Interviewer: What chemical problem does this site pose for a binder?

Designer: The target is a GH15-like domain-containing protein from Acidobacteriota, and the site lies mostly on its helices. Much of the surface is greasy and aromatic, so it rewards buried hydrophobic side chains. Scattered through and around it are glutamines, histidines, arginines and acids, which are costly to cover without giving them a partner. A binder has to satisfy both.

Interviewer: These are the two chains, with the target possibly being one domain of a longer protein.
Target sequence: MCWTALDRLLALSEKGMLAGVPREWFTTERERIRKQIQARGWNEKIQSYVSTLDGDQVDASLLRIPWYGFEPANSNRMQRTYQRICEKLGSDSLLFRYPAQPAEGAFGICSFWGVEHLAIGGGTAKQAHQRFQQLLHYQNDVGLFAEEIDPKTGDALGNFPQAFTHVGLISAAFSLQERDRQQAPPASKTGEDVRSAGQEARA
Starting binder, 70 residues: FYFSFEVFKDDNGDFTIVFSFEDEDGNDFDFELRIFRDKDGRFDFSTFFTGDGDDPEDFLLFLELLLDFF

Structure prediction before any mutation:
Amino acid sequence: MCWTALDRLLALSEKGMLAGVPREWFTTERERIRKQIQARGWNEKIQSYVSTLDGDQVDASLLRIPWYGFEPANSNRMQRTYQRICEKLGSDSLLFRYPAQPAEGAFGICSFWGVEHLAIGGGTAKQAHQRFQQLLHYQNDVGLFAEEIDPKTGDALGNFPQAFTHVGLISAAFSLQERDRQQAPPASKTGEDVRSAGQEARA
Amino acid sequence: FYFSFEVFKDDNGDFTIVFSFEDEDGNDFDFELRIFRDKDGRFDFSTFFTGDGDDPEDFLLFLELLLDFF
Repeated sequence: MCWTALDRLLALSEKGMLAGVPREWFTTERERIRKQIQARGWNEKIQSYVSTLDGDQVDASLLRIPWYGFEPANSNRMQRTYQRICEKLGSDSLLFRYPAQPAEGAFGICSFWGVEHLAIGGGTAKQAHQRFQQLLHYQNDVGLFAEEIDPKTGDALGNFPQAFTHVGLISAAFSLQERDRQQAPPASKTGEDVRSAGQEARA
Repeated sequence: FYFSFEVFKDDNGDFTIVFSFEDEDGNDFDFELRIFRDKDGRFDFSTFFTGDGDDPEDFLLFLELLLDFF
């Protein structure tokens, strides 16, 4: 969060969209936070980023690290983090947010984060499409997705329908289409996919 | 900003989700996601994006803001 806020303010300042930004102070603070996350947010024993500094637990929200542009999705650390999340939090194509809780199912939005991670560089386009295709089976008979899904039964749990699950669905679909477009010959001037280009530039 | 989505069922029984949003400046964006079965029975999808201008940065910023509330 804090790294992302500073990074976005500095990017807007560089584009001339903000005035009066103390760029040197924000740049210094952004780099201080980066160093803390790199040193204390990585656990050498489990070979993964972790949900708390100096911790040992994974959280599906760690897949937001490349999405925010902190580190590329294809980095060694993120490939290992993705592997650990799938091992600890995965059931087929579904992802739990945390290590299992008694009353919770896998979260739809977290599961679509798994697809999006592959799409933005964490895997091949084929892997991302295959995982997305598997998740589309959880669409119900009126075309909607629930907040949580019981991985054993496929039953909808939690709020239904849930807006954030559908935002995750749309973001994953958008990232898949942008991944496929980048593999085609370059189109003439449109805005670039900021997340894909920004991730490579920011790493 | 405002966002909404609607689900439409076509004559084949396939669903289209239209995700619509409008920022405070009145810029409108629509993202259509059609989910269907291919001839092998596997799920597949197609998308159609329309908006004020062709800049996906505004759409990405909108998604970022929404996802921060989770």

Designer: The binder has four strands followed by a helix. In the starting model, Phe31, Leu33 and Phe45 on the strands cover target residues such as Ile170, Ala173 and Phe174, while the helix runs past Trp67 and Val167. The structures are computer models, and the binding effects are predictions scored from them, not measurements.

Interviewer: Take L33Y/E57K. Leu33, mid-strand, packs against the target's Leu169 and Ala173. Glu57, at the start of the helix, forms a salt bridge with the target's Lys15. What happens when both change?

Designer: The variant comes out behind in the prediction, so the start remains the running best. Neither new side chain settles into a reliable placement, so there are no new contacts to interpret. A likely contributor is charge: Lys57 would repel Lys15 where Glu57 attracted it. The pair doesn't show how much L33Y matters.

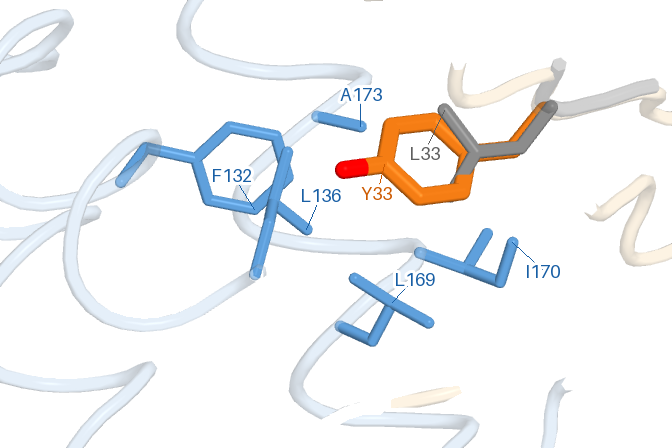
L33Y, with the old side chain in gray, the new one in orange and target residues including Leu169, Ile170 and Ala173 in blue. Each close-up shows one of several predicted models, with close polar atoms joined by dashes; the text goes by what most predictions agree on, which may be fewer bonds.

Interviewer: Next is F31L/E64Q. Phe31 covers the target's Ile170, Ala173 and Phe174. Glu64, on the helix, has a salt bridge with Arg8 and packs against Trp67 and Tyr68.

Designer: Predicted affinity is essentially unchanged, and the running best stays. Leu31 keeps only Phe174. Gln64 gives up the salt bridge but hydrogen-bonds to the target's Arg64, Trp113 and Ser171, and still packs on Trp67. The binder also shifts in the model. Perhaps the new polar contacts offset the lost charge pairing and aromatic surface.

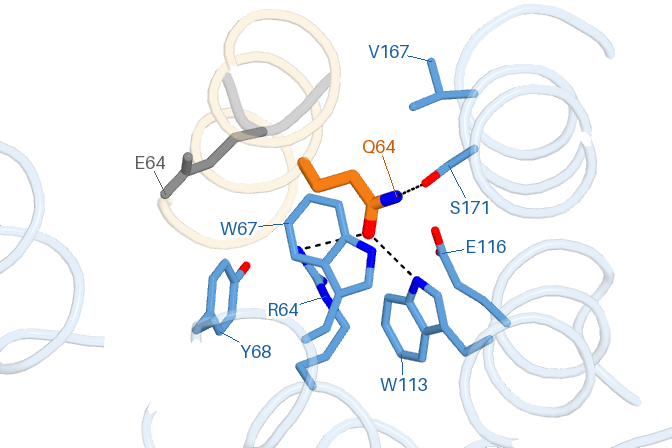
E64Q beside target residues including Arg64, Trp67, Trp113 and Ser171.

Interviewer: F31Q/F45Y puts polar groups on two strand positions. Phe31 has the contacts just described, and Phe45 packs among the target's His129, Phe132, Ala173 and Leu176.

Designer: The score barely moves, so neither mutation is kept. Gln31 holds on to Ile170 and Phe174 and adds a hydrogen bond to Gln177. Tyr45 hydrogen-bonds to His129 and still packs on Phe132 and Leu176. Probably the polar groups are tolerated because each finds a polar partner.

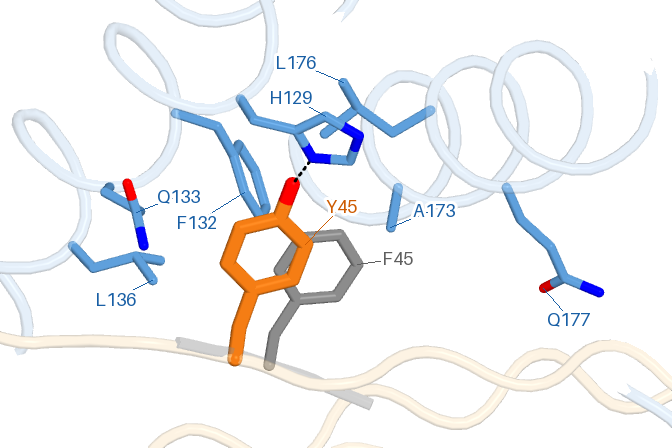
F45Y among target residues including His129, Phe132, Gln133 and Leu176.

Interviewer: What about F3M/F59L? Phe3, near the start of the chain, has no steady contact with the target, while Phe59 on the helix packs on Phe174.

Designer: It's a tie with the running best, which is retained. Met3 still has no steady contact, and Leu59 loses the one to Phe174. The pose shifts, and Thr47 now reaches Ala173 and Phe174. That may compensate for Leu59, though the contacts don't settle it.

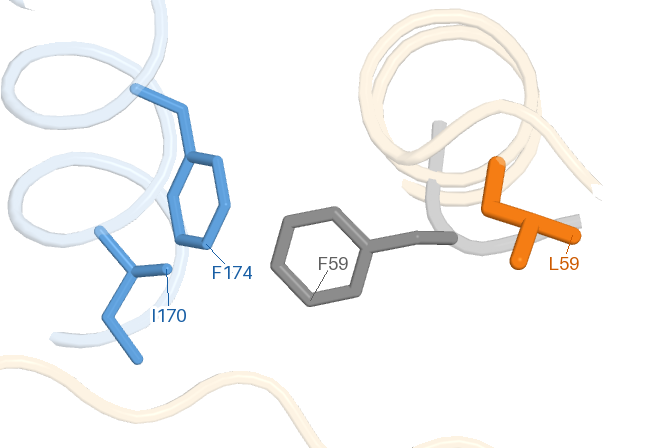
F59L near the target's Ile170 and Phe174.

Interviewer: V7L/E64D makes two conservative swaps. Val7 touches the target's Leu144, and Glu64 has its salt bridge with Arg8.

Designer: This variant is computed to be unfavorable, and the running best doesn't change. Neither new side chain is placed reliably. Asp64 keeps the negative charge but is shorter, so it may reach Arg8 less well. Leu7 could equally be at fault.

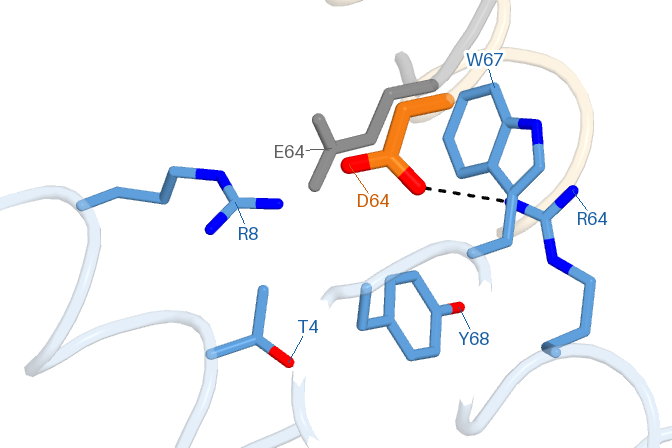
E64D near target residues including Arg8, Trp67 and Tyr68.

Interviewer: F19I stands alone. Phe19, on the second strand, packs on Ile170. Does it need the ring?

Designer: Apparently not: the prediction is level, and Phe19 stays in the running best. Ile19 touches Val167 as well as Ile170, but the pose shifts and contacts from Phe31, Phe59 and Leu63 are lost. A smaller hydrophobic side chain seems to suit this greasy patch about as well.

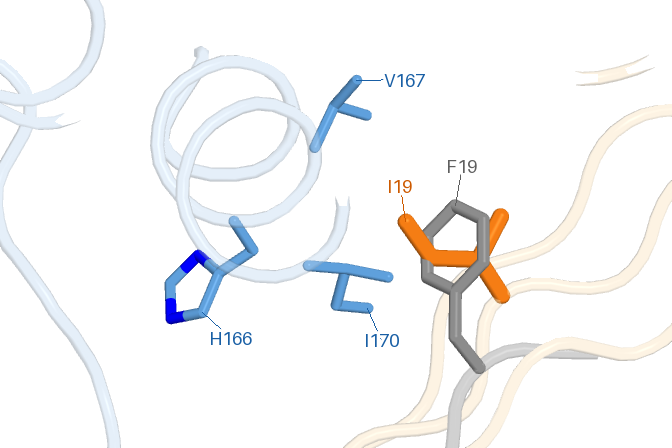
F19I beside the target's His166, Val167 and Ile170.

Interviewer: L60K/L65H changes two helix leucines. Leu60 packs on the target's Phe174 and Val194, while Leu65 has no steady contact.

Designer: This one comes out ahead in the prediction, so both mutations are carried forward. Lys60 keeps Phe174 but not Val194, and His65 still has no steady contact. The listed contacts don't explain the gain. One possibility is that polar side chains are better than leucine where little is buried.

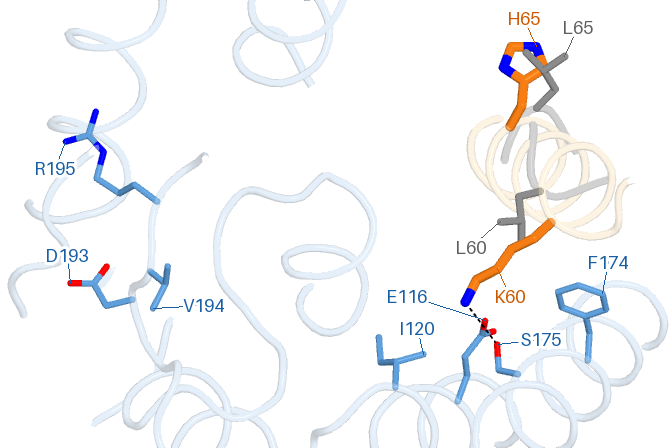
L60K and L65H, with target residues including Phe174 and Val194.

Interviewer: On that new running best, consider I35W/F43Y. Ile35 packs on Leu136. Phe43 packs on Leu136 and His137, and its backbone hydrogen-bonds to Gln133.

Designer: There is a large predicted loss, and the variant is dropped. Neither aromatic residue gets a dependable placement. Tryptophan is much larger than isoleucine, so crowding at position 35 is a reasonable suspicion, but the pair doesn't isolate it.

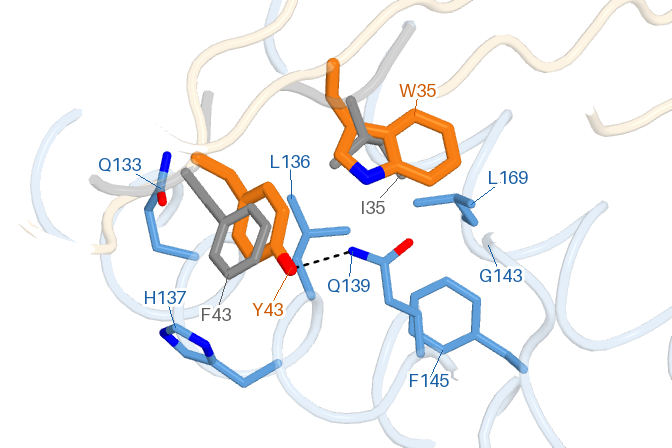
I35W and F43Y near target residues including Gln133, Leu136 and His137.

Interviewer: E64H comes by itself. In the present running best, Glu64 makes only marginal contact with Trp67, and its earlier salt bridge is absent.

Designer: The modelled interface improves, and His64 joins the running best. It packs on the target's Trp67 and Glu116 and hydrogen-bonds to Glu116. The likely reason is that histidine offers both an aromatic face and a polar partner for the acid, whereas glutamate would repel it.

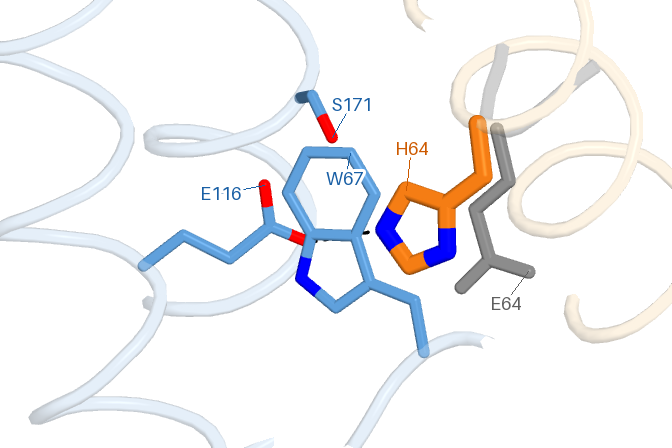
E64H beside the target's Trp67, Glu116 and Ser171.

Interviewer: Then L33T/F45S, which shrinks two strand residues. Leu33 now covers Leu169, Ile170 and Ala173, and Phe45 packs on His129, Phe132, Leu176 and Gln177.

Designer: Predicted affinity is far lower, so both originals stay. Thr33 only grazes its three neighbors, and Ser45 keeps Phe132 alone. Small, polar side chains probably leave too much greasy surface uncovered. Which loss costs more is unresolved.

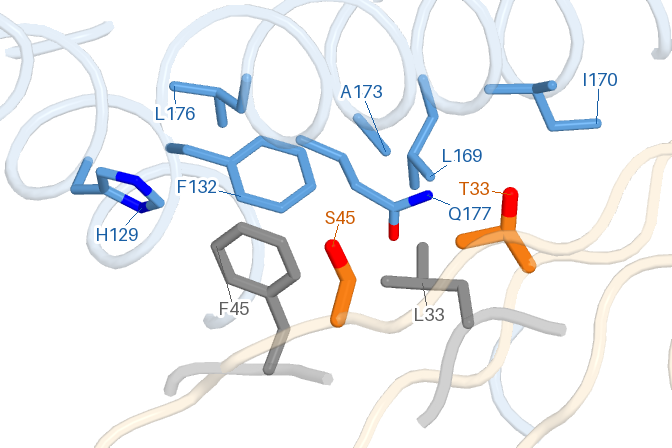
L33T and F45S among target residues including Phe132, Leu169, Ile170 and Leu176.

Interviewer: L63R is another single mutation. Leu63, on the helix, packs on Ile170 and Ser171, and there are acids on the target nearby. Could arginine use them?

Designer: It does, yet the variant is predicted to bind less well, and Leu63 remains. Arg63 forms salt bridges with Glu116 and Glu178 and hydrogen-bonds to Ser175. But the pose shifts, and His64 loses its packing on Trp67, while Pro56 and Lys60 both lose Phe174. The new charge pairs apparently don't repay the lost packing.

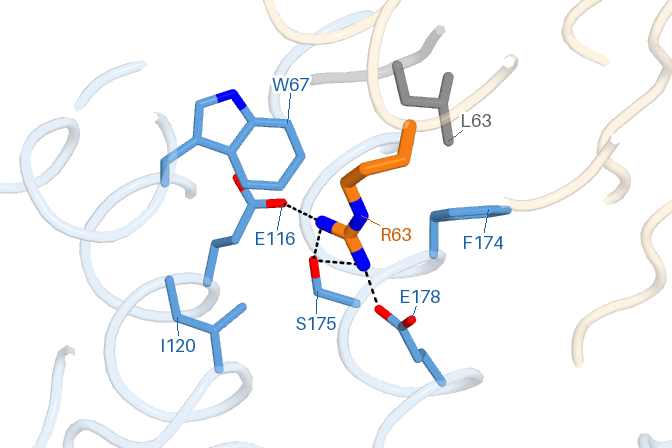
L63R near target residues including Trp67, Glu116, Ser175 and Glu178.

Interviewer: F43Y returns, now as F43Y/P56M. Phe43 has the contacts described before, and Pro56, at the start of the helix, packs on Phe174.

Designer: The pair is computed to be favorable and becomes the running best. Tyr43 keeps Leu136 and His137 but loses its backbone hydrogen bond to Gln133, while Asp44 gains one to that residue. Met56 keeps Phe174 and adds Glu178 and Arg181, probably because its side chain is longer. The credit can't be divided between the two mutations.

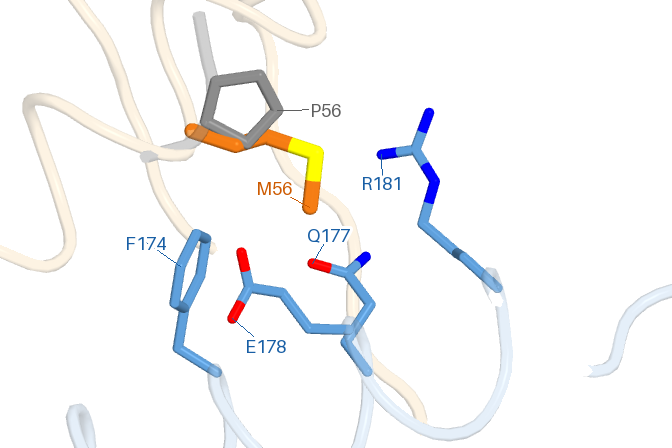
P56M beside target residues Phe174, Gln177, Glu178 and Arg181.

Interviewer: From there, S46T/T47L. Ser46 has no steady contact, and Thr47 both packs on and hydrogen-bonds to Gln177.

Designer: That is a predicted loss, and the running best holds. Thr46 still makes no steady contact. Leu47 gains Ile170, Ala173 and Phe174, and its backbone hydrogen-bonds to Gln177. Even so, its side chain can't replace threonine's hydrogen bond, which may be part of the cost. The pose also shifts.

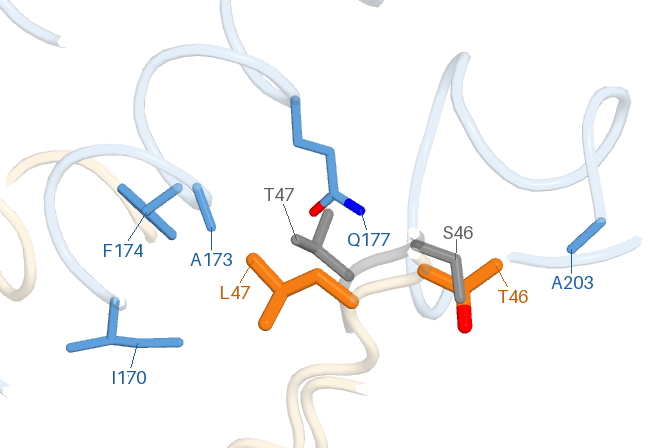
S46T and T47L near target residues including Ile170, Phe174 and Gln177.

Interviewer: T47L appears again in F15N/T47L. Phe15, on the second strand, packs on the target's Gln139, Asp141, Val142 and Gly143.

Designer: Again the variant falls behind in the prediction, and nothing is carried forward. Asn15 hydrogen-bonds to Gln139 and to the backbone of Asp141, and still packs on Val142 and Gly143. Leu47 makes the same greasy contacts as before, again without the threonine's hydrogen bond. The shared T47L is a suspect, but F15N hasn't been cleared.

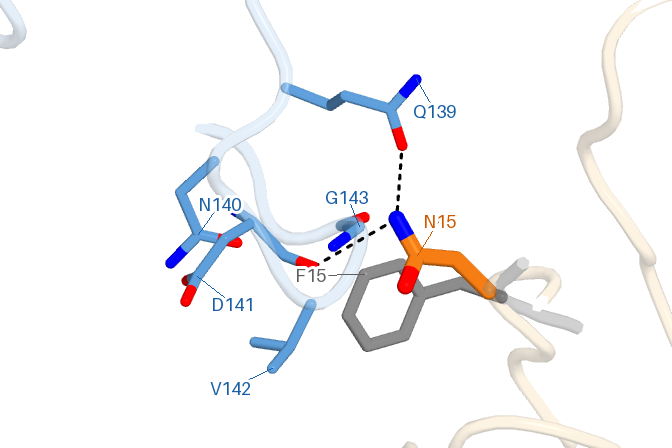
F15N, from the variant with T47L, near target residues including Gln139, Asp141 and Val142.

Interviewer: So F5L/F15N pairs the asparagine with something else. Phe5, on the first strand, packs on His166 and Val167.

Designer: This time there is no real predicted change, and the running best keeps both phenylalanines. Leu5 retains His166 only. Asn15 hydrogen-bonds to Gln139 and packs on Val142 and Gly143. Asparagine's polarity seems to suit this mixed loop, which makes T47L the stronger suspect in the previous pair, though not a proven one.

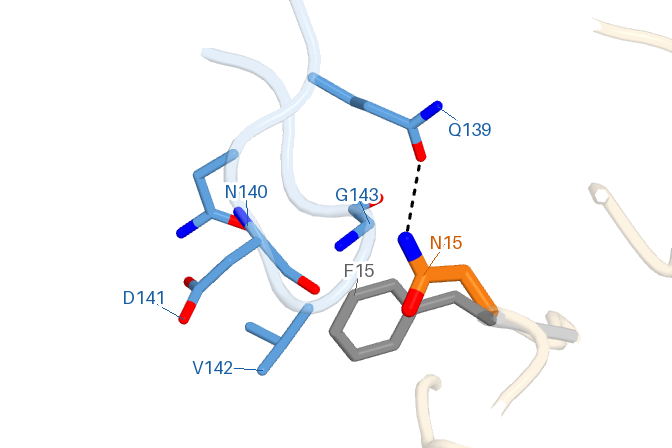
F15N, from the variant with F5L, near target residues including Gln139, Val142 and Gly143.

Interviewer: And L66R/L67F, on the helix? Leu66 packs on Val167. Leu67 packs on Trp67, Ile109, Val167 and Gly168, with a backbone hydrogen bond to Arg64.

Designer: The modelled interface deteriorates, so both leucines stay. Arg66 still touches Val167, and Phe67 keeps every contact Leu67 had. The pose shifts, and strand contacts to Ile170 and Ala173 are lost. Placing a charge against greasy Val167 is a plausible cost, but the pair leaves Phe67's share open.

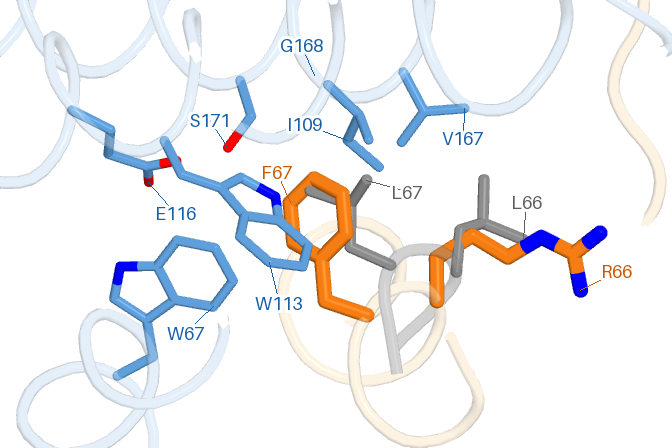
L66R and L67F near target residues including Trp67, Ile109 and Val167.

Interviewer: Where does that leave the design?

Designer: The overall best is the F43Y/P56M variant, which also carries L60K, L65H and E64H. Its predicted affinity is far higher than the start's, and its modelled interface is confident. Whether it binds in reality is unknown.
Final binder: FYFSFEVFKDDNGDFTIVFSFEDEDGNDFDFELRIFRDKDGRYDFSTFFTGDGDDMEDFKLFLHHLLDFF

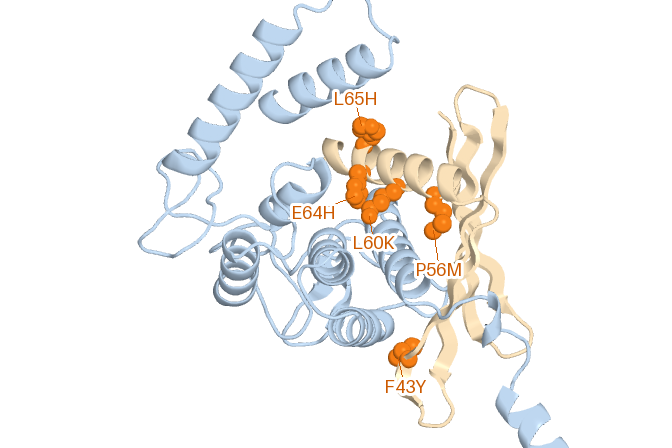
The whole final complex, with the target in pale blue, the binder in pale orange and the side chains that differ from the start as orange spheres.

Interviewer: What, then, does this target want from a binder?

Designer: The predictions favor a greasy core. Leu33 and Phe45 cover the patch from Phe132 to Leu176, and shrinking both to small polar residues is heavily penalized. Position 45 seems to accept tyrosine, which stays large and aromatic. Positions 19 and 31 are more forgiving: isoleucine matches phenylalanine at 19, and leucine or glutamine at 31 costs nothing visible in paired variants.

On the helix, the predictions favor leucine at 63, where arginine does worse despite its new salt bridges. They also favor keeping Leu66 and Leu67 together, without showing which matters more. At 64, histidine is the clearest gain, since it serves both Trp67 and Glu116.

Around the core, polarity helps when it has a partner or little to bury. Thr47 suits Gln177, and both variants with leucine there lose ground. Lysine at 60 with histidine at 65 is favored as a pair, as is tyrosine at 43 with methionine at 56.

What to avoid is small polar residues in the core, charge that displaces greasy packing, and probably lysine at 57, facing Lys15. Tryptophan at 35 is also doubtful: it was in the pair that failed badly with F43Y, while F43Y with P56M did well. More contacts alone are a poor guide, as Arg63 and Leu47 both show.